The starting design is a nanobody set against a DUF3297 family protein from Burkholderiales. All structures and binding outcomes here are computed predictions rather than laboratory measurements.

Target: MSDTTRPPLPDHLSVDPRSPHFHREVCEHAIGIRFNGKERQDVEEYCVSEGWIKVPAGRTLDRKGRPLLIKLKGAVEAYYA

Starting nanobody: QVQLQESGGGLVQAGGSLRLSCAASGSDIILYKMGWYRQAPGKQRELVAVIGALRTKYADSVKGRFTISRDNAKNTVYLQMDSLRPEDTAVYYCNAKPESDSSVNYWGQGTQVTVSS

This is the structural model for those sequences.
């Protein structure tokens, strides 16, 4: 079965449309992230090959009003849900 | 500049189901963390569910009973509410928070859900 309705998941994806790693055609779908074997529901950016996710650091905002993100290193699985 | 309009609320018996809709206009919902919140009289507004590309999250009190979904072609977010309980009685609000600026929130007017025992 060819999945021509969903693009292959990229190695690196951000939900922020200002990022060069934003992909509209991917973000139109639901994507699950497991980090070190556990589901994460706070991911804003991931990279499978480099093994990290970026998640909000509490309520801290940067100078442009965006959440301050922290990088967590570990095993990353991304999949269409 | 997204505008949100909820519909689908009403009166339902315990154990019943309702489907709420949030029609968005002025911007694409994929650019936002979309969510449902609710507020019962005398209580603080609380998160019910949030959906985005990399996340689907539910409050513990609704997990397994409520399902959030989105239809990008219709620019609409849904909340399917099953196995309703009297404590689910509240005004339900649609919320949009830009992925690029989480300090901003856009809210709908709210829709009343009343669950009778």
């Amino acid at each position: 079965m060819s999945d021509t309705t969903r693009p292959p998941l990229p190695d690196h994806l951000s939900v922020d449309p200002r990022s060069p790693h934003f992909h509209r055609e991917v973000c139109e779908h639901a994507i699950g992230i497991r980090f070190n074997g556990k589901e994460r529901q706070d991911v804003e950016e991931y990279c499978v090959s480099e093994g990290w996710i970026k998640v909000p650091a509490g309520r801290t905002l940067d100078r442009k009003g965006r959440p301050l993100l922290i990088k967590l290193k570990g095993a990353v699985e991304a999949y269409y849900a | 500049q997204v505008q949100l309009q909820e519909s689908g609320g009403g009166l339902v018996q315990a154990g019943g189901s309702l489907r709420l809709s949030c029609a968005a206009s002025g911007s694409d919902i994929i650019l936002y963390k979309m969510g449902w919140y609710r507020q019962a009289p005398g209580k603080q507004r609380e998160l019910v569910a949030v959906i985005g590309a990399l996340r689907t999250k539910y409050a513990d009190s609704v997990k397994g009973r409520f399902t959030i979904s989105r239809d990008n072609a219709k620019n609409t977010v849904y909340l399917q509410m099953d196995s309703l309980r009297p404590e689910d009685t509240a005004v339900y609000y649609c919320n949009a928070k830009p992925e690029s600026d989480s300090s901003v929130n856009y809210w709908g007017q709210g829709t009343q859900v009343t669950v009778s025992s």

Numbering runs sequentially along each chain, with no antibody scheme, and every mutation is in the binder. The binder's CDR1 rests on target P17 and helix residues R24 and E28. CDR2 lies along the target's strands, placing binder L54 among hydrophobic side chains, while CDR3 reaches target loop residues V15, R18 and P67.

## Mutant 1: A53→G

In CDR2, A53 rests against target C27 and shares a backbone hydrogen bond with target I31. How does binding shift, if at all, with A53→G?

Result: Predicted binding shifts downward. Glycine only grazes the target and loses the hydrogen bond. Alanine's methyl group probably helps seat the loop.

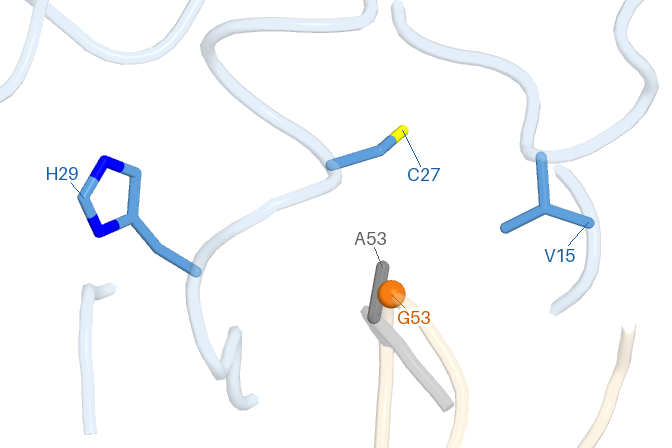
A53→G near target V15, C27 and H29, with the old side chain gray, the new one orange and target residues blue. Throughout, dashed lines are the polar contacts of just the one model drawn; some don't hold up in repeat predictions, and the text doesn't count them.

## Mutant 2: R55→W

R55, also in CDR2, forms a salt bridge with target E44. Is binding impaired by R55→W?

Result: No, predicted binding is about the same, and R55 stays. Tryptophan lies against target D42, E44 and P56, perhaps making up for the lost charge pair.

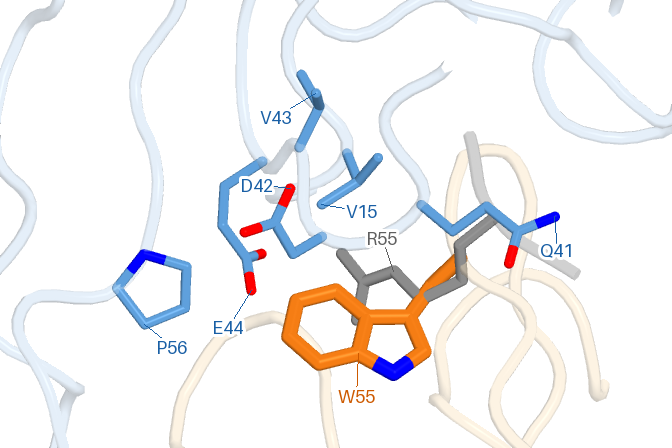
R55→W with target D42, E44 and P56.

## Mutant 3: L54→M

L54 nestles among target V15, I31, I33, V43, E44 and Y46. Does L54→M strengthen the binder's hold?

Result: Yes, modelled binding strengthens, making this the running best. Methionine trades target V15 for L13 and keeps the other neighbours. Its longer, flexible chain may fit this hydrophobic pocket better.

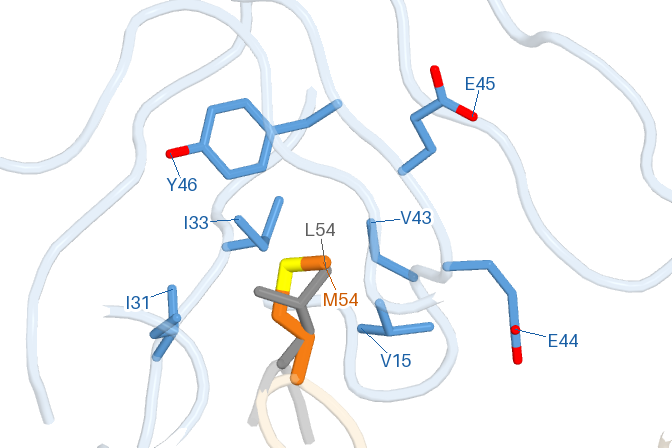
L54→M among target I31, I33, V43 and Y46.

## Mutant 4: S100→W

In CDR3, S100 touches target P17 and R18. If S100→W were made, would binding suffer?

Result: No, it is expected to hold roughly steady, so serine remains. The large ring finds no new partners, which suggests that extra bulk has little to fill here.

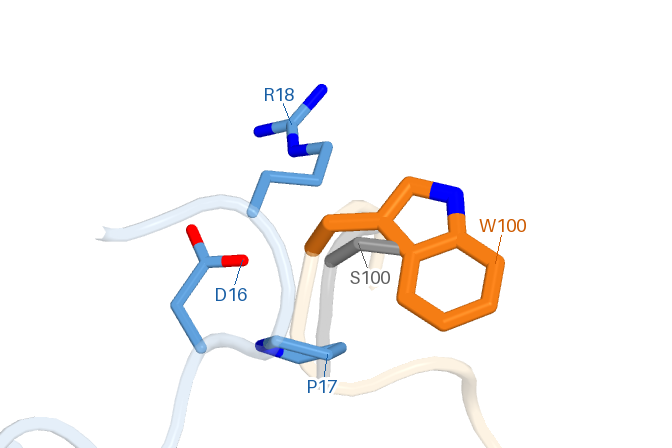
S100→W beside target D16, P17 and R18.

## Mutant 5: I30→R

I30 in CDR1 leans on target R24 and E28. What is the net effect of I30→R on binding?

Result: A large predicted loss. The mutant cannot be placed reliably on the target, so any explanation is tentative. A long, positive side chain may crowd the helix and repel target R24.

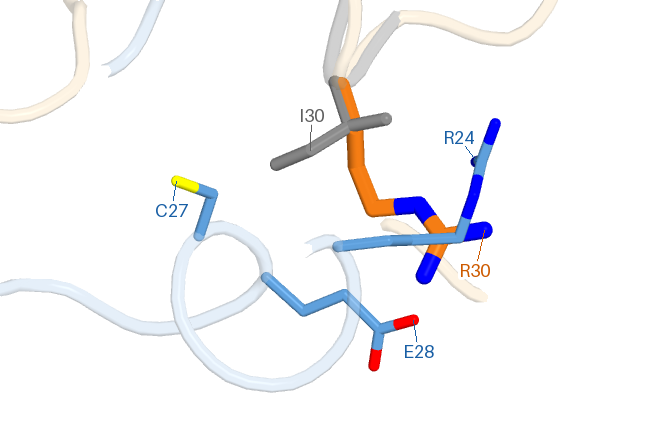
I30→R, laid onto the earlier design's pose, near target R24, C27 and E28.

## Mutant 6: L31→P

Next along CDR1, L31 contacts target P17. What does L31→P do to binding?

Result: It weakens predicted binding. Proline still touches target P17, so the contacts alone do not explain the drop. It may cover less surface or constrain the loop awkwardly.

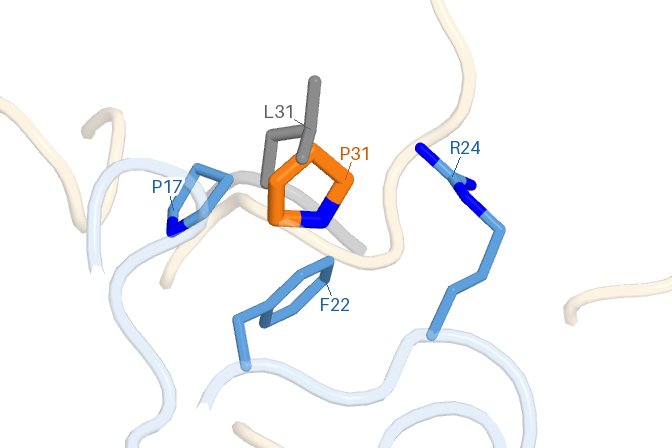
L31→P near target P17, F22 and R24.

## Mutant 7: A53→Q

A53 sits against target C27, its backbone bonded to target I31. Which way, if any, does A53→Q shift binding?

Result: Sharply downward, in the prediction. Glutamine keeps both interactions and adds target V15, so lost contacts are not the cause. Taken with the glycine mutant, this suggests a snug, nonpolar spot sized for a methyl group.

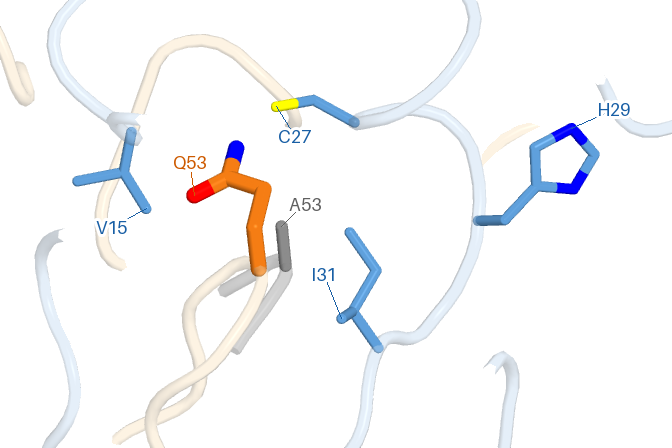
A53→Q with target V15, C27 and I31.

## Mutant 8: S100→R

S100 lies beside target P17 and R18. Does S100→R impair binding?

Result: Yes, computed binding is impaired. Arginine reaches target D16, P67 and L69, hydrogen-bonds with R18 and P67, and forms a salt bridge with D62. It also comes close to the positive target R66. Since bulky tryptophan is tolerated, charge or the altered placement is a likelier culprit than size.

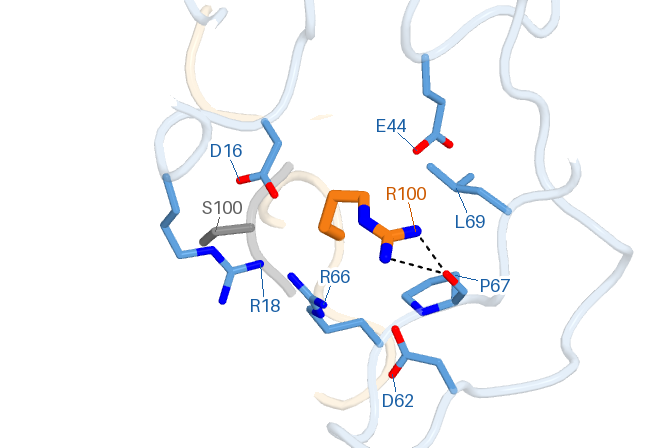
S100→R near target D16, R18, D62 and R66, with the old binder laid onto the new pose.

## Mutant 9: S102→R

S102 in CDR3 touches target P67. Does S102→R tighten the binder's grip?

Result: Yes, predicted binding tightens, and this becomes the running best, with M54 retained. Arginine lies along target L61 and P67, makes a backbone hydrogen bond to G65, and takes over binder K33's salt bridge to target E44. Its long stem and charged tip seem to suit a hydrophobic surface with an acid nearby.

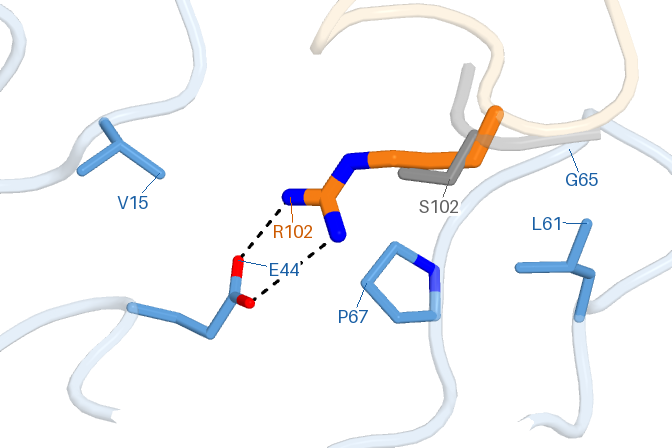
R102 replacing serine among target E44, L61, G65 and P67.

## Mutant 10: M54→Q

M54 is surrounded by target L13, I31, I33, V43 and Y46. Would binding suffer with M54→Q?

Result: Yes, it is predicted to suffer badly. Glutamine keeps only target V43, and binder T56 loses its backbone bond to target Q41. Glutamine and methionine are similar in length, so polarity is the likely problem.

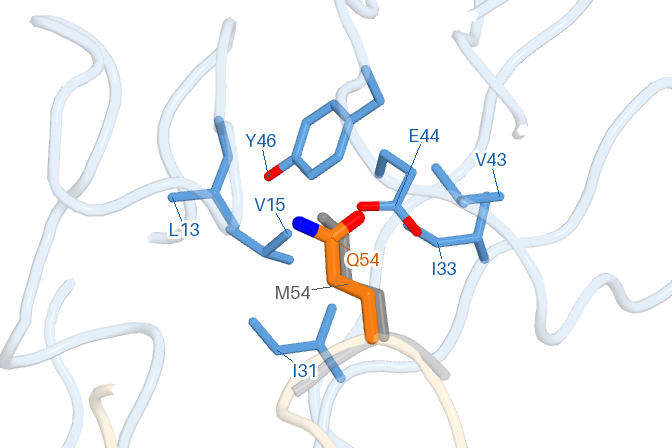
M54→Q amid target L13, I31, I33, V43 and Y46.

## Mutant 11: D101→P

D101 in CDR3 only brushes target K64 and G65. What net effect does D101→P have?

Result: A large loss in modelled binding. Proline meets target R66, but binder R102 loses its links to target E44, L61 and G65. A residue with little contact of its own may still help position its neighbour.

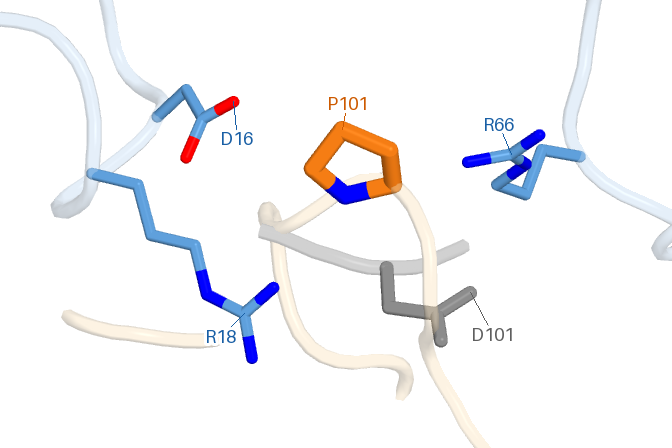
D101→P near target D16, R18 and R66, with the old binder laid onto the new pose.

## Mutant 12: A53→Y + R55→I

A53 adjoins target C27 and I31, while R55 touches target Q41 and D42 and pairs with E44. What does A53→Y + R55→I do to binding?

Result: Predicted binding weakens greatly. Tyrosine adds target V15, and isoleucine keeps Q41 and D42 but cannot form the salt bridge. Crowding at binder position 53 would fit the glutamine result, though the two mutations cannot be judged separately.

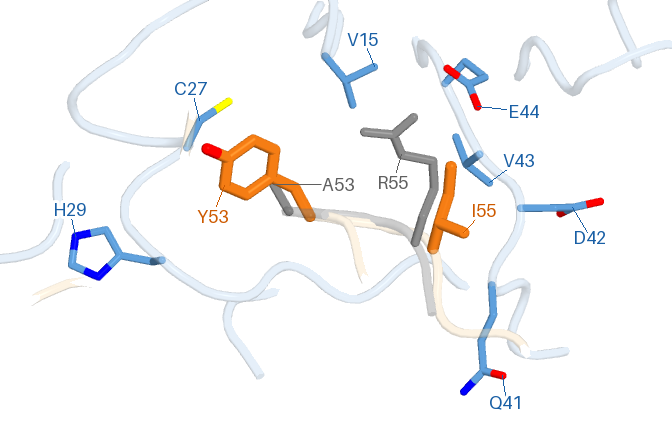
A53→Y + R55→I with target V15, C27, Q41, D42 and E44.

## Mutant 13: L31→G + S103→G

L31 now rests on target P17 and F22, and S103 in CDR3 skims target L61 and G65. How does binding shift, if at all, with L31→G + S103→G?

Result: It drops steeply in the prediction, and no dependable bound arrangement emerges. Losing leucine's hydrophobic contact and loosening both loops could each contribute.

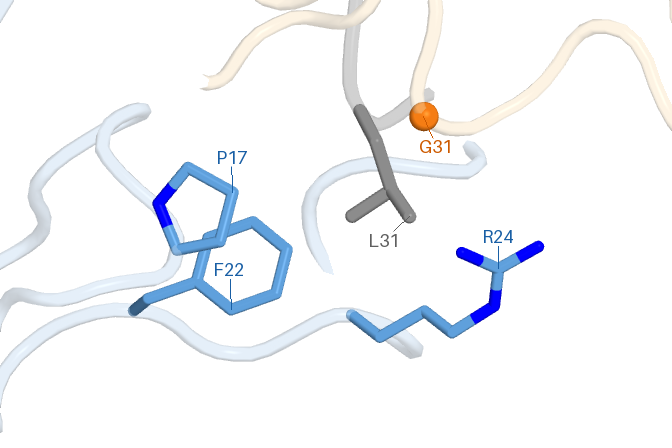
The L31→G mutation near target P17, F22 and R24.

## Mutant 14: I30→V + E99→Q

I30 contacts target R24 and E28. In CDR3, E99 touches target V15 and P17, close to the similarly charged E44. Is binding impaired by I30→V + E99→Q?

Result: No, predicted binding is enhanced, and both mutations join the running best. Valine adds target C27, and binder framework residue R70 gains a hydrogen bond to the backbone of target H29. Glutamine keeps its predecessor's contacts without the negative charge, while binder R55 loses its salt bridge. A closer fit at the helix or reduced repulsion could explain the gain, and neither is tested alone.

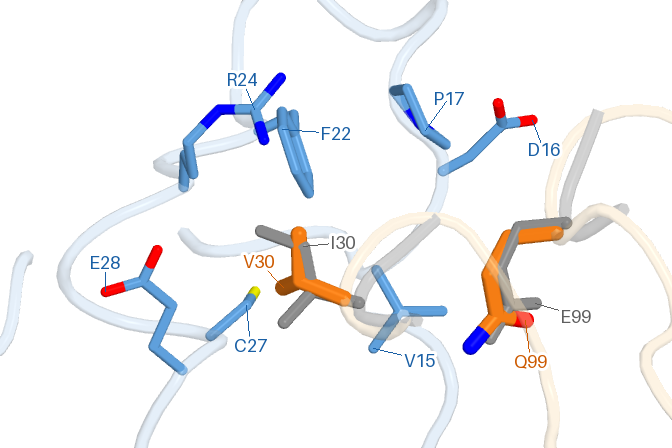
I30→V + E99→Q with target V15, P17, R24, C27, E28 and their neighbours.

## Mutant 15: D101→F

D101 sits at the fringe of target K64 and G65. Does D101→F strengthen binding?

Result: No, binding is expected to weaken, although phenylalanine contacts target R18, K64 and R66. Like proline, it removes a negative charge from a positive neighbourhood, which may be part of the cost in both mutants.

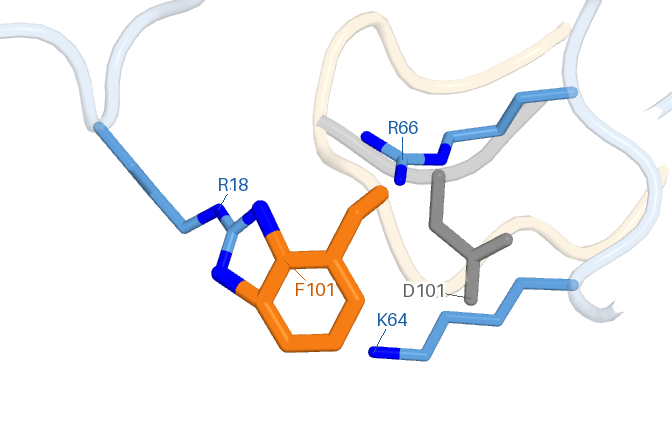
D101→F near target R18, K64 and R66, with the old binder laid onto the new pose.

## Mutant 16: D28→P

D28 in CDR1 forms a salt bridge with target R24. If D28→P were made, would binding suffer?

Result: No, modelled binding holds about steady, and D28 is kept. Proline rests against target R24 instead, so the charge pair appears replaceable.

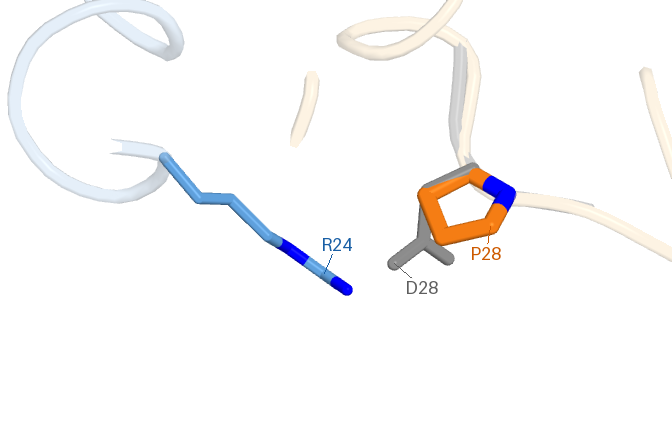
D28→P beside target R24.

## Mutant 17: T56→E

T56 in CDR2 shares a backbone hydrogen bond with target Q41. What is the net effect of T56→E?

Result: Essentially none is predicted, so T56 stays. Glutamate keeps the bond and lies against target Q41, while binder M54 gains a backbone bond to target V43. Because the backbone supplies the link at position 56, the side chain probably matters little.

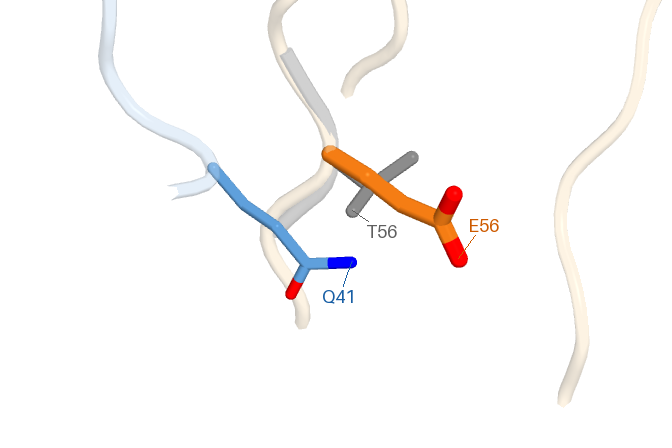
T56→E beside target Q41.

## What the target favors

The best design overall is mutant 14, carrying I30→V + L54→M + E99→Q + S102→R. Its predicted binding is far better than the starting design's, and its interface is modelled with confidence.

Final nanobody: QVQLQESGGGLVQAGGSLRLSCAASGSDIVLYKMGWYRQAPGKQRELVAVIGAMRTKYADSVKGRFTISRDNAKNTVYLQMDSLRPEDTAVYYCNAKPQSDRSVNYWGQGTQVTVSS

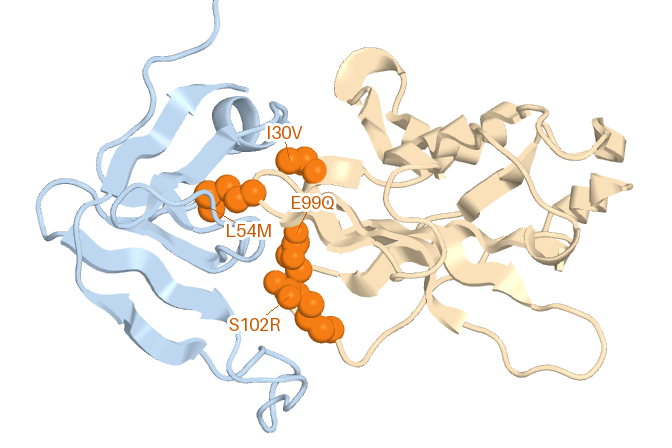
The final complex, with the target pale blue, the binder pale orange and side chains that differ from the start as orange spheres.

The predictions favor a hydrophobic anchor at binder position 54, with methionine ahead of leucine in the pocket of target L13, I31, I33, V43 and Y46. Beside it, position 53 does best with alanine against target C27. In CDR1, they favor a compact hydrophobic residue at 30 on the target's helix and leucine at 31 over target P17 and F22. In CDR3, they favor arginine at 102 reaching target E44, L61 and P67, with aspartate kept at 101. Neutral glutamine at 99 also belongs to the best design, though its benefit is shown only together with V30.

Binder positions 28, 55 and 56 tolerate some change, and 100 accepts tryptophan. The predictions disfavor a polar residue at 54, glycine or larger side chains at 53, arginine at 30 or 100, proline at 31 or 101, and phenylalanine at 101. Added contacts alone are a poor guide, since several mutants touch more of the target yet are predicted to bind less well.